# Binder side chains on a hydrophobic groove of a PIN domain toxin

The target was the PIN domain nuclease of a toxin-antitoxin system from Longimicrobium. Its binding site posed a mixed chemical problem: a greasy groove, lined by aliphatic and aromatic side chains, ran beside a loop rich in acidic residues. A binder had to bury apolar surface in the groove while offering polar or positively charged partners to the acids. All structures and binding effects described here were computed, not measured at the bench.

Target sequence: MNRVLLDTHTFLWLTLEDGRLSSAARAMIDAEDTRALVSIVSLWEIGIKSGIGKLDLPDDFDSFVAAELRKRAIAILDLELAHVYRVHALPLHHRDPFDRMLVAQSLAEGIPVVGRDRELDAYGVDRRW

Starting binder sequence: MSEEEKEQAKRQYEWMERMFENMQRFRKELEEEGLIEEYKEFFDEFFKEFEEFKKAMEELLNQ

Folding the sequences together gives this model.
């Protein structure tokens, strides 16, 4: 079973059925031997931004997350102290703590990231789009 | 704000607070290891986002 980690935008585009999700990314996520993961940190970012009115969801946050994770069989990648340790070793090219933690989780777990943002390549992640 | 909308906001607040508590626990463990200065900026950024959220939710729940 191959695991892939969705970055925050990829998760949103998938769950909101947004056309910005590439056909290649959709095919990777839907592959029969693949398990899609979303980071707990991405969900936290979504919860924060929806709560302050910077992100519109089609339902309340709790219901939206529960329904979409179940519907698509997406698992949550929890945050571990080992992931936090890894953040320190990252080059400082971005100030976004959510992106930096996602990269740290990807590198610590050895799983690729599905995401459009080429800026992540500077960290040496296996980014697929 | 309807009673259902208040309950939804409270559940979202509790969800965000659990993650905040986990981040505080990680910070405390790093402090005990003498490593906190190396991660301070990272934690400060996360906690800043949570404080903004907390303010917004308190305003919402007081309507």
């Amino acid at each position: 079973m191959n695991r892939v980690l969705l970055d925050t935008h990829t998760f949103l585009w998938l769950t909101l059925e947004d056309g910005r999700l590439s056909s290649a990314a959709r095919a990777m996520i839907d592959a029969e031997d693949t398990r899609a993961l979303v980071s707990i940190v991405s969900l936290w970012e979504i919860g924060i931004k929806s709560g302050i009115g910077k992100l519109d969801l089609p339902d309340d946050f709790d219901s939206f997350v529960a329904a979409e994770l179940r519907k698509r069989a997406i698992a949550i990648l929890d945050l571990e102290l080992a992931h936090v340790y890894r953040v320190h070793a990252l080059p400082l090219h971005h100030r976004d703590p959510f992106d930096r933690m996602l990269v740290a989780q990807s590198l610590a777990e050895g799983i690729p990231v599905v995401g459009r943002d080429r800026e992540l390549d500077a960290y040496g992640v296996d980014r697929r789009w | 704000m309807s009673e259902e909308e208040k309950e939804q906001a409270k559940r979202q607040y509790e969800w965000m607070e659990r993650m905040f508590e986990n981040m505080q626990r990680f910070r405390k463990e790093l402090e005990e290891e003498g490593l906190i200065e190396e991660y301070k900026e990272f934690f400060d950024e996360f906690f800043k986002e949570f404080e903004e959220f907390k303010k917004a939710m308190e305003e919402l729940l007081n309507q």

The starting binder laid two helices across the site. In helix 1, Arg11 paired with the target's Asp60 and Asp62, while Trp15, Met16 and Met19 lay against its Trp44 and neighboring residues. In helix 2, Phe42 and Phe46 covered the target's Pro97, and Phe53 met its Ile48.

## Lysine for Glu52 and leucine for Ala56

The first candidate placed lysine in place of Glu52 and leucine in place of Ala56. Both old residues, in helix 2, touched the target's Ile52. Should both changes be adopted, the target was predicted to be held much more weakly. The model settled on no reliable placement, so contacts could not explain the loss; the bulkier leucine may have fitted poorly. The starting sequence remained the parent sequence.

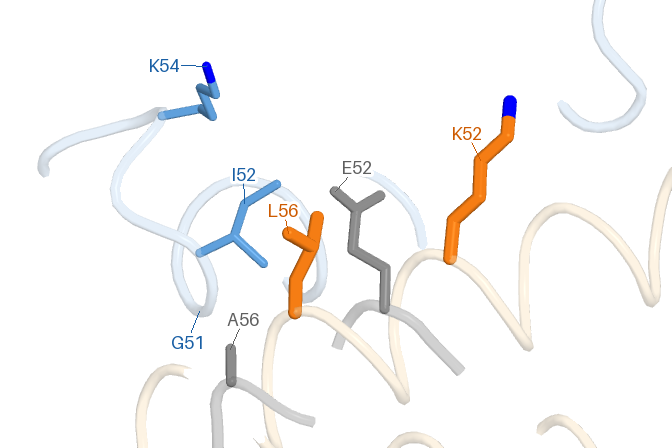
Lysine in place of Glu52 and leucine in place of Ala56 near the target's Gly51, Ile52 and Lys54, with old side chains gray, new ones orange and target residues blue. Here and below, any dashes link polar atoms that lie close in one sampled model; only those that persist from model to model count as bonds in the text.

## Tyrosine for Glu45 and methionine for Glu49

This candidate carried tyrosine in place of Glu45 and methionine in place of Glu49. In helix 2 of the parent sequence, these glutamates rested on the target's Pro97 and Phe98, respectively. With both changes in the sequence, affinity was predicted to be far lower. No dependable interface emerged, and greater apolar character evidently did not guarantee a better fit. Neither change was kept.

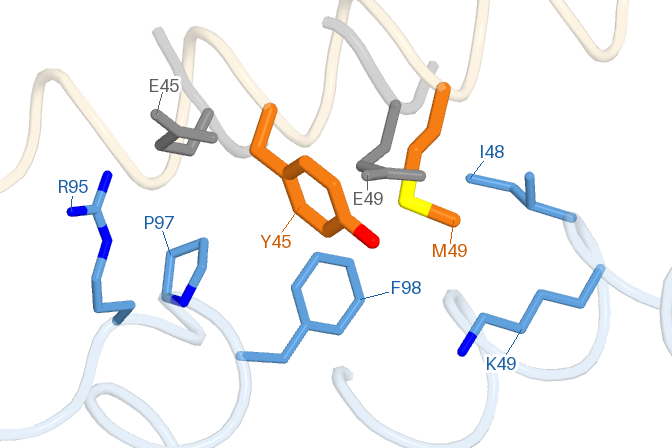
Tyrosine in place of Glu45 and methionine in place of Glu49 near the target's Ile48, Lys49, Arg95, Pro97 and Phe98.

## Arginine for Glu38 and tryptophan for Glu45

Here arginine stood in place of Glu38 and tryptophan in place of Glu45. Glu38 had packed against the target's His88 and hydrogen-bonded to it through its own backbone; Glu45 had touched the target's Pro97. The predicted outcome for engagement of the target was a large loss. The new contacts were unresolved, though tryptophan's bulk may have been hard to accommodate. The parent sequence stood.

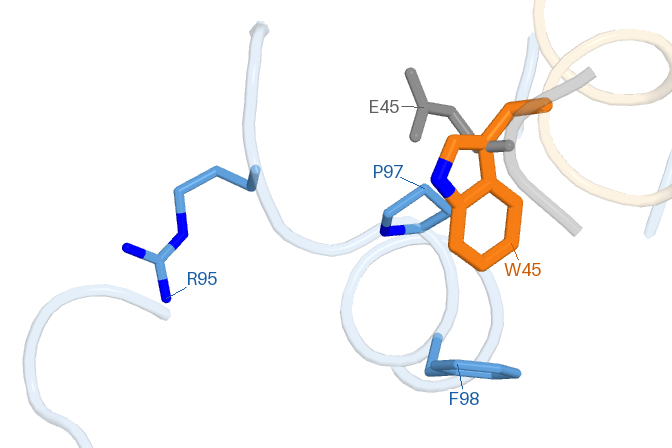
Tryptophan in place of Glu45 near the target's Arg95, Pro97 and Phe98.

## Phenylalanine for Leu35 and threonine for Phe43

The next candidate put phenylalanine in place of Leu35 and threonine in place of Phe43, both in helix 2. The old side chains made only marginal contact with the target's Tyr85 and Val84, respectively. With these changes, the binder was predicted to grip the target far more loosely than the parent sequence did. No trustworthy pose was available; exchanging an aromatic ring for small, polar threonine may have cost apolar packing. Both changes were dropped.

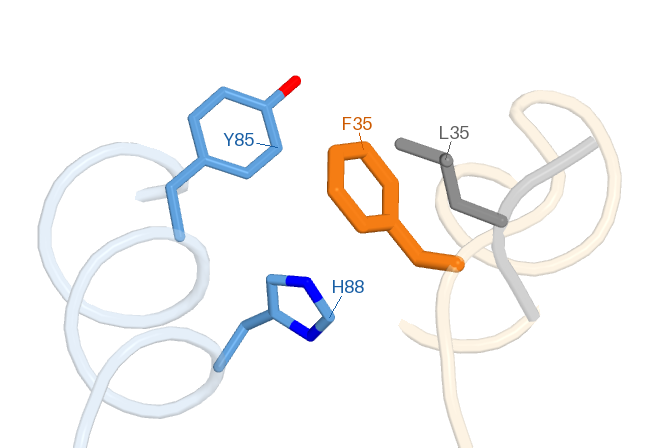
Phenylalanine in place of Leu35 near the target's Tyr85 and His88.

## Tryptophan for Phe42 and aspartate for Phe46

Tryptophan in place of Phe42 and aspartate in place of Phe46 altered two large contacts in helix 2. Phe42 had covered the target's Val87, Pro97 and Met101; Phe46 had covered its Val41, Trp44, Pro97 and Phe98. Should both changes be adopted, the target was predicted to be held much more weakly. The interface was not confidently modelled, but a negative charge at position 46 probably suited this apolar patch badly. The parent sequence was unchanged.

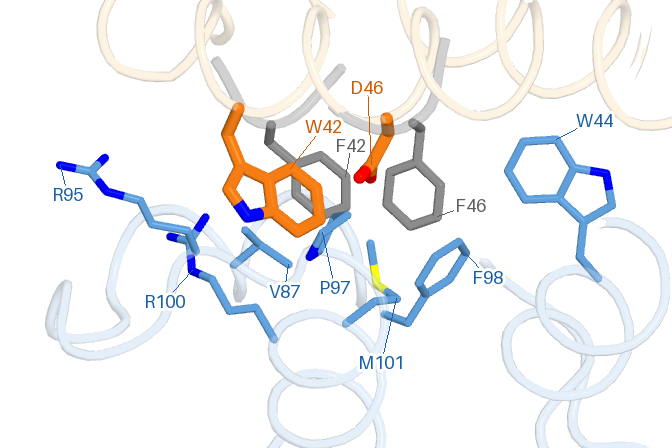
Tryptophan in place of Phe42 and aspartate in place of Phe46, laid onto the earlier design's pose, near the target's Trp44, Val87, Arg95, Pro97, Phe98, Arg100 and Met101.

## Asparagine for Gln8 and valine for Glu49

This candidate had asparagine in place of Gln8 in helix 1 and valine in place of Glu49 in helix 2. Gln8 had hydrogen-bonded to the target's Asp60, and Glu49 had lain against its Phe98. With both changes made, affinity was predicted to be far lower. The replacement contacts remained uncertain; asparagine's shorter side chain may have reached Asp60 less well. Neither change went forward.

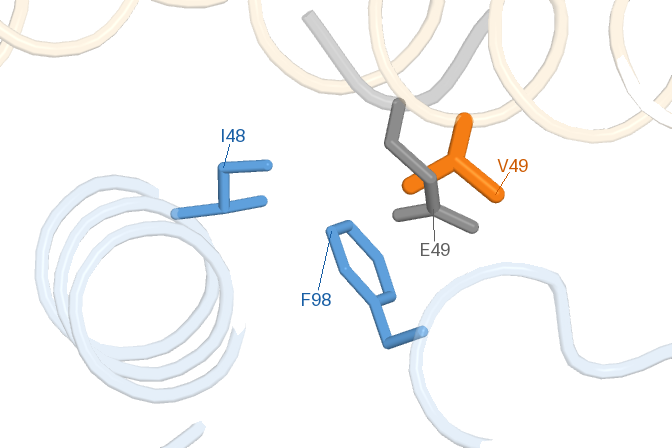
Valine in place of Glu49 near the target's Ile48 and Phe98.

## Phenylalanine for Met19 and tyrosine for Phe53

Phenylalanine in place of Met19 changed a helix 1 contact with the target's Ile40 and Trp44; tyrosine in place of Phe53 changed a helix 2 contact with its Ile48 and Gly51. The predicted outcome for engagement of the target was no clear change. Phe19 added contact with the target's Leu79, and Tyr53 with its Ile52. Arg11's salt bridge to the target's Asp60 and Gln12's hydrogen bond to its Ser50 disappeared, perhaps offsetting the added packing. The parent sequence was retained.

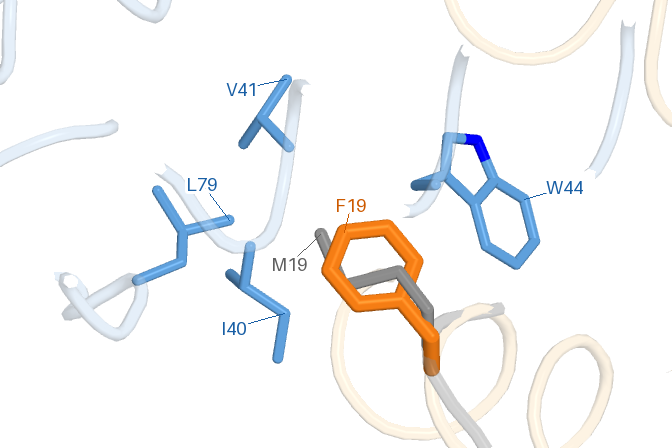
Phenylalanine in place of Met19 near the target's Ile40, Val41, Trp44 and Leu79.

## Tryptophan for Glu41 and tyrosine for Phe53

Tryptophan in place of Glu41 was combined with tyrosine in place of Phe53, both in helix 2. Glu41 had no steady target contact, whereas Phe53 packed on the target's Ile48 and Gly51. With these changes, the binder was predicted to grip the target far more loosely than the parent sequence did. Trp41 reached the target's Leu92 and Arg100, and Tyr53 touched its Ile48 and Ile52. Hydrogen bonds from Gln8 to the target's Asp60 and from Gln12 to the Gly47 backbone were lost, which may have outweighed those gains. Both changes were discarded.

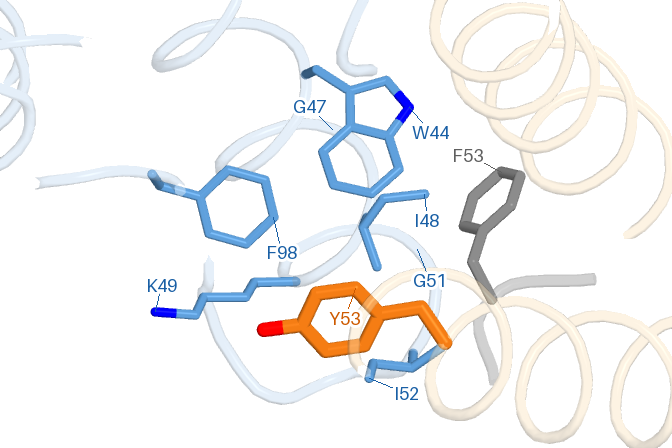
Tyrosine in place of Phe53 near the target's Trp44, Gly47, Ile48, Lys49, Gly51, Ile52 and Phe98.

## Histidine for Gln12 and valine for Phe46

Histidine in place of Gln12 altered a helix 1 residue that hydrogen-bonded to the target's Ser50 and Gly47 backbone and packed on its Phe61. Valine in place of Phe46 trimmed the helix 2 contact with the target's Val41, Trp44, Pro97 and Phe98. Should both changes be adopted, the target was predicted to be held more tightly, a plain gain. His12 kept the Gly47 hydrogen bond and packed on the target's Gly47, Ser50 and Phe61; Val46 kept Trp44 and Pro97. Histidine's aromatic, polar ring may have suited this mixed surface. Both changes entered the new parent sequence, their separate effects unknown.

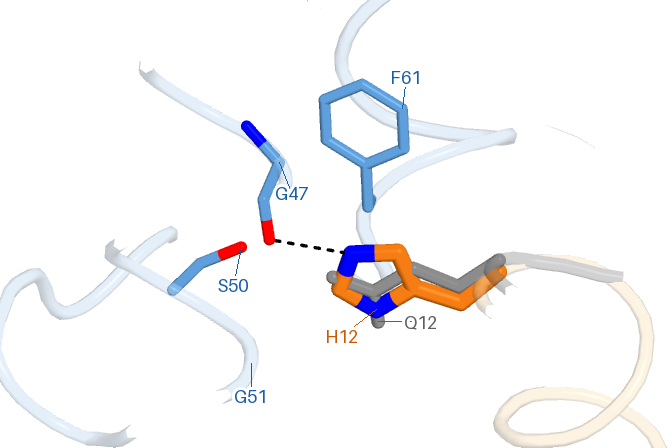
Histidine in place of Gln12 near the target's Gly47, Ser50, Gly51 and Phe61.

## Leucine for Glu41 and phenylalanine for Glu49

On that background, leucine replaced Glu41, which had no steady target contact, and phenylalanine replaced Glu49, which packed on the target's Phe98. With both helix 2 changes in the sequence, affinity was predicted to be far lower. Leu41 only grazed the target's Leu92 and Arg95, while Phe49 covered its Ile48 and Phe98. Phe42 lost contact with the target's Val87, but that alone hardly explained so large a drop. The parent sequence was kept.

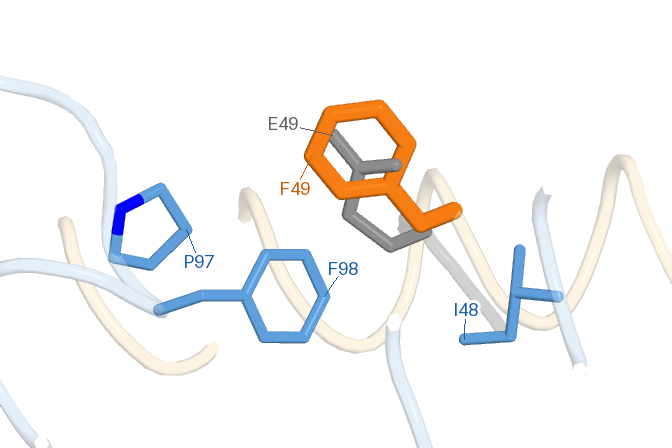
Phenylalanine in place of Glu49 near the target's Ile48, Pro97 and Phe98.

## Isoleucine for His12 and alanine for Trp15

Isoleucine in place of His12 and alanine in place of Trp15 both fell in helix 1. His12 had hydrogen-bonded to the target's Gly47 backbone and packed around Ser50 and Phe61; Trp15 had packed on its Ile40, Leu43 and Phe61. The predicted outcome for engagement of the target was a large loss. No firm contacts could be assigned, but isoleucine's side chain cannot form the hydrogen bond that His12 made, a possible contributor. The parent sequence stayed in place.

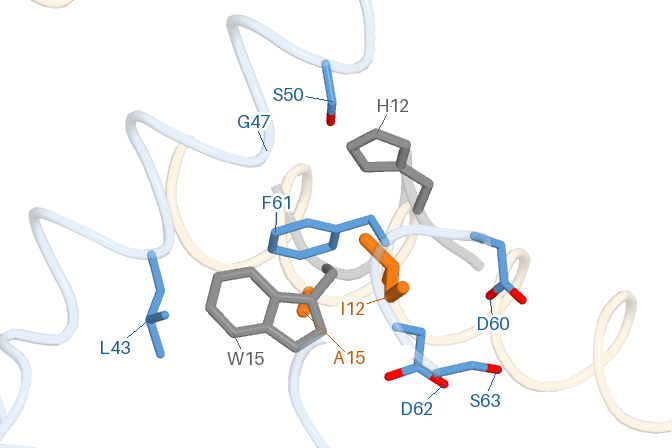
Isoleucine in place of His12 and alanine in place of Trp15, laid onto the earlier design's pose, near the target's Leu43, Gly47, Ser50, Asp60, Phe61, Asp62 and Ser63.

## Phenylalanine for Met23 and lysine for Glu33

Phenylalanine in place of Met23 changed a helix 1 contact with the target's Trp44 and Met101. Lysine in place of Glu33, in the same helix, removed a residue that packed on and hydrogen-bonded to the target's Tyr85. With these changes, the binder was predicted to grip the target plainly more tightly than the parent sequence did. Phe23 packed on the target's Ile40, Trp44 and Leu79, and Lys33 on its Leu81. The aromatic ring probably suited the apolar groove, though the pair did not isolate its effect. Both changes were carried forward.

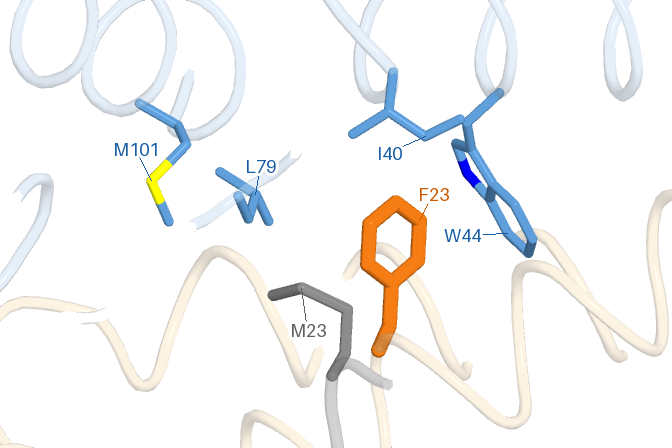
Phenylalanine in place of Met23 near the target's Ile40, Trp44, Leu79 and Met101.

## Isoleucine for Tyr39 and histidine for Phe53

This candidate placed isoleucine in place of Tyr39 and histidine in place of Phe53, both in helix 2. Tyr39 had packed on the target's Val84 and Met101 and hydrogen-bonded to the backbone of Val84 and Val87; Phe53 had packed on its Ile48 and Gly51. Should both changes be adopted, the target was predicted to be held much more weakly. The modelled placement was unreliable; the more polar histidine may have suited Ile48 less well than phenylalanine. Neither change was retained.

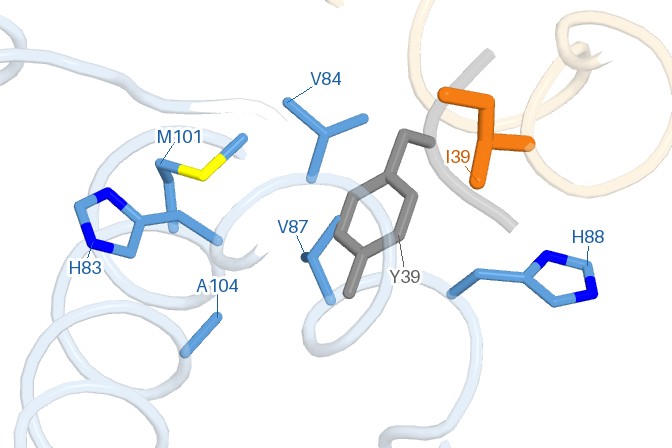
Isoleucine in place of Tyr39 near the target's His83, Val84, Val87, His88, Met101 and Ala104.

## Threonine for Trp15 and methionine for Tyr39

Threonine in place of Trp15 replaced a helix 1 ring resting on the target's Phe61, Asp62 and Val65. Methionine in place of Tyr39 removed the helix 2 residue that packed on the target's Val84 and Met101 and hydrogen-bonded to the Val84 and Val87 backbone. With both changes made, affinity was predicted to be plainly higher. Thr15 hydrogen-bonded to the target's Asp62, while Met39 kept the Val84 and Met101 packing. A small polar residue beside an acid, and an apolar one in the groove, were plausible reasons. Both joined the parent sequence as an unseparated pair.

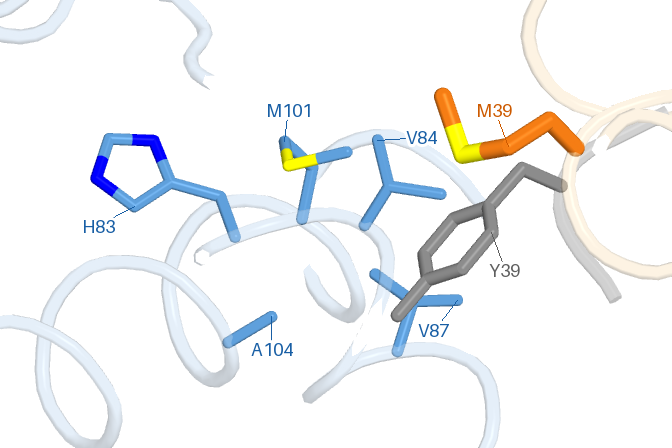
Methionine in place of Tyr39 near the target's His83, Val84, Val87, Met101 and Ala104.

## Leucine for Met39 and serine for Phe42

Leucine in place of Met39 altered the contact with the target's Val84 and Met101. Serine in place of Phe42, also in helix 2, replaced a ring packed on the target's Val41, Leu79, Pro97, Phe98 and Met101. The predicted outcome for engagement of the target was a large loss. Leu39 touched the target's Val84 and His88, but Ser42 only brushed its Val87 and Met101. Losing broad apolar contact at position 42 was the likelier cause. The parent sequence was left unaltered.

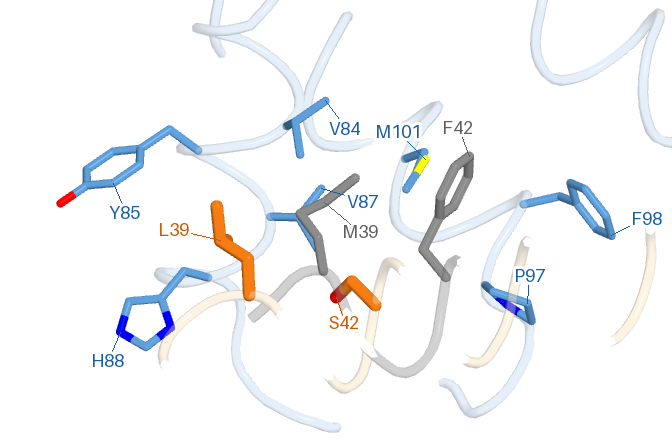
Leucine in place of Met39 and serine in place of Phe42 near the target's Val84, Tyr85, Val87, His88, Pro97, Phe98 and Met101.

## Phenylalanine for Glu38 and tryptophan for Glu41

Phenylalanine in place of Glu38 and tryptophan in place of Glu41 enlarged two helix 2 side chains. Glu38 had packed on the target's His88, and Glu41 had barely met its Pro97. With these changes, the binder was predicted to grip the target about as tightly as the parent sequence did. Phe38 gained contact with the target's Val84 and Tyr85, and Trp41 packed on its Pro97. Phe26 lost the target's Leu81 and Phe42 lost its Pro97, which may have balanced the gains. Neither change was adopted.

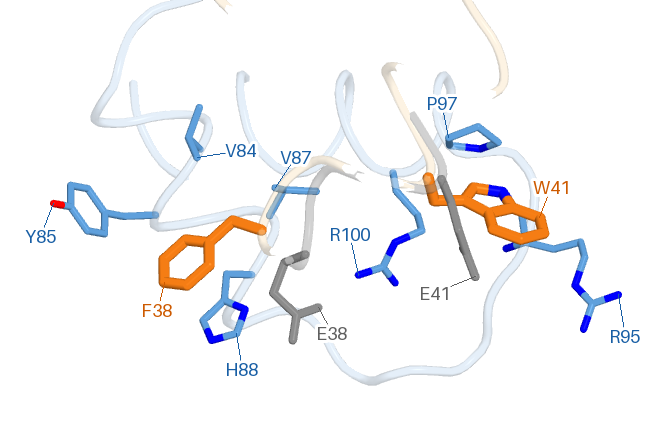
Phenylalanine in place of Glu38 and tryptophan in place of Glu41 near the target's Val84, Tyr85, Val87, His88, Arg95, Pro97 and Arg100.

## Leucine for Phe20 and arginine for Glu38

Leucine in place of Phe20 altered a helix 1 contact with the target's Trp44; arginine in place of Glu38 altered the helix 2 contact with its His88. Should both changes be adopted, the target was predicted to be held equally tightly. Leu20 still packed on Trp44, and Arg38 hydrogen-bonded to the His88 backbone while packing on that residue. Conserved packing at both positions fitted the neutral result. The parent sequence was not replaced.

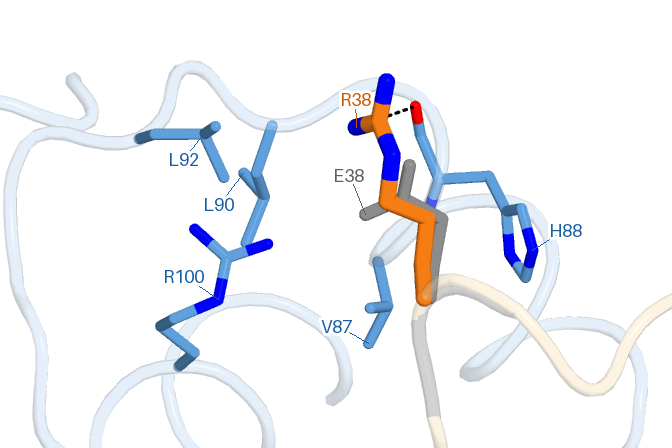
Arginine in place of Glu38 near the target's Val87, His88, Leu90, Leu92 and Arg100.

## The overall best sequence

The best design was the parent sequence carrying His12, Thr15, Phe23, Lys33, Met39 and Val46. It was predicted to bind far better than the starting binder, with a confidently modelled interface.

Final binder sequence: MSEEEKEQAKRHYETMERMFENFQRFRKELEEKGLIEEMKEFFDEVFKEFEEFKKAMEELLNQ

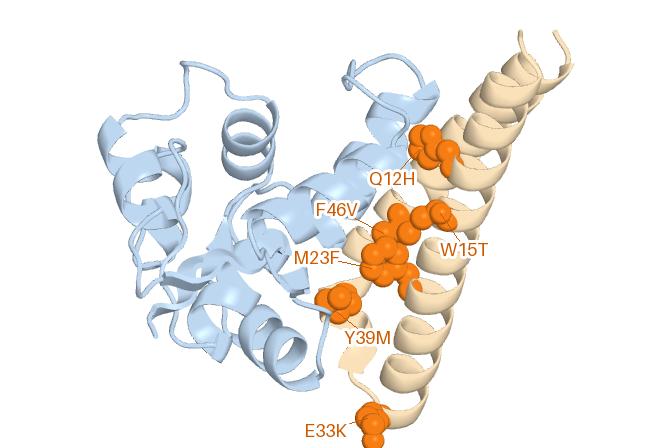
The whole final complex, with the target pale blue, the binder pale orange and side chains that differ from the start shown as orange spheres.

## What this target wants from a binder

The predictions favored an apolar core along both helices. Met16, Met19, Phe20 and Phe23 met the target's Trp44 region, while Met39 and Phe42 covered the groove near its Val84 and Met101. Position 42 appeared to need a broad apolar side chain: serine lost most of its contacts, although tryptophan also appeared in a failed pair. At position 46, compact valine belonged to a winning pair, whereas aspartate belonged to a losing one.

Near the target's acidic loop, the predictions favored polar or positively charged partners: Gln8 and Arg11 at Asp60, and Thr15 at Asp62. His12 combined a hydrogen bond to the Gly47 backbone with packing on Phe61; isoleucine there coincided with a large loss.

More grease was not always better. Tyrosine or tryptophan at position 45, and methionine, valine or phenylalanine at position 49, all appeared in losing pairs, so keeping both glutamates was the safer choice. Position 38 tolerated phenylalanine or arginine in later pairs, despite arginine's presence in an earlier failure. Because every candidate combined two changes, these lessons remain predictions about combinations, not proven effects of single residues.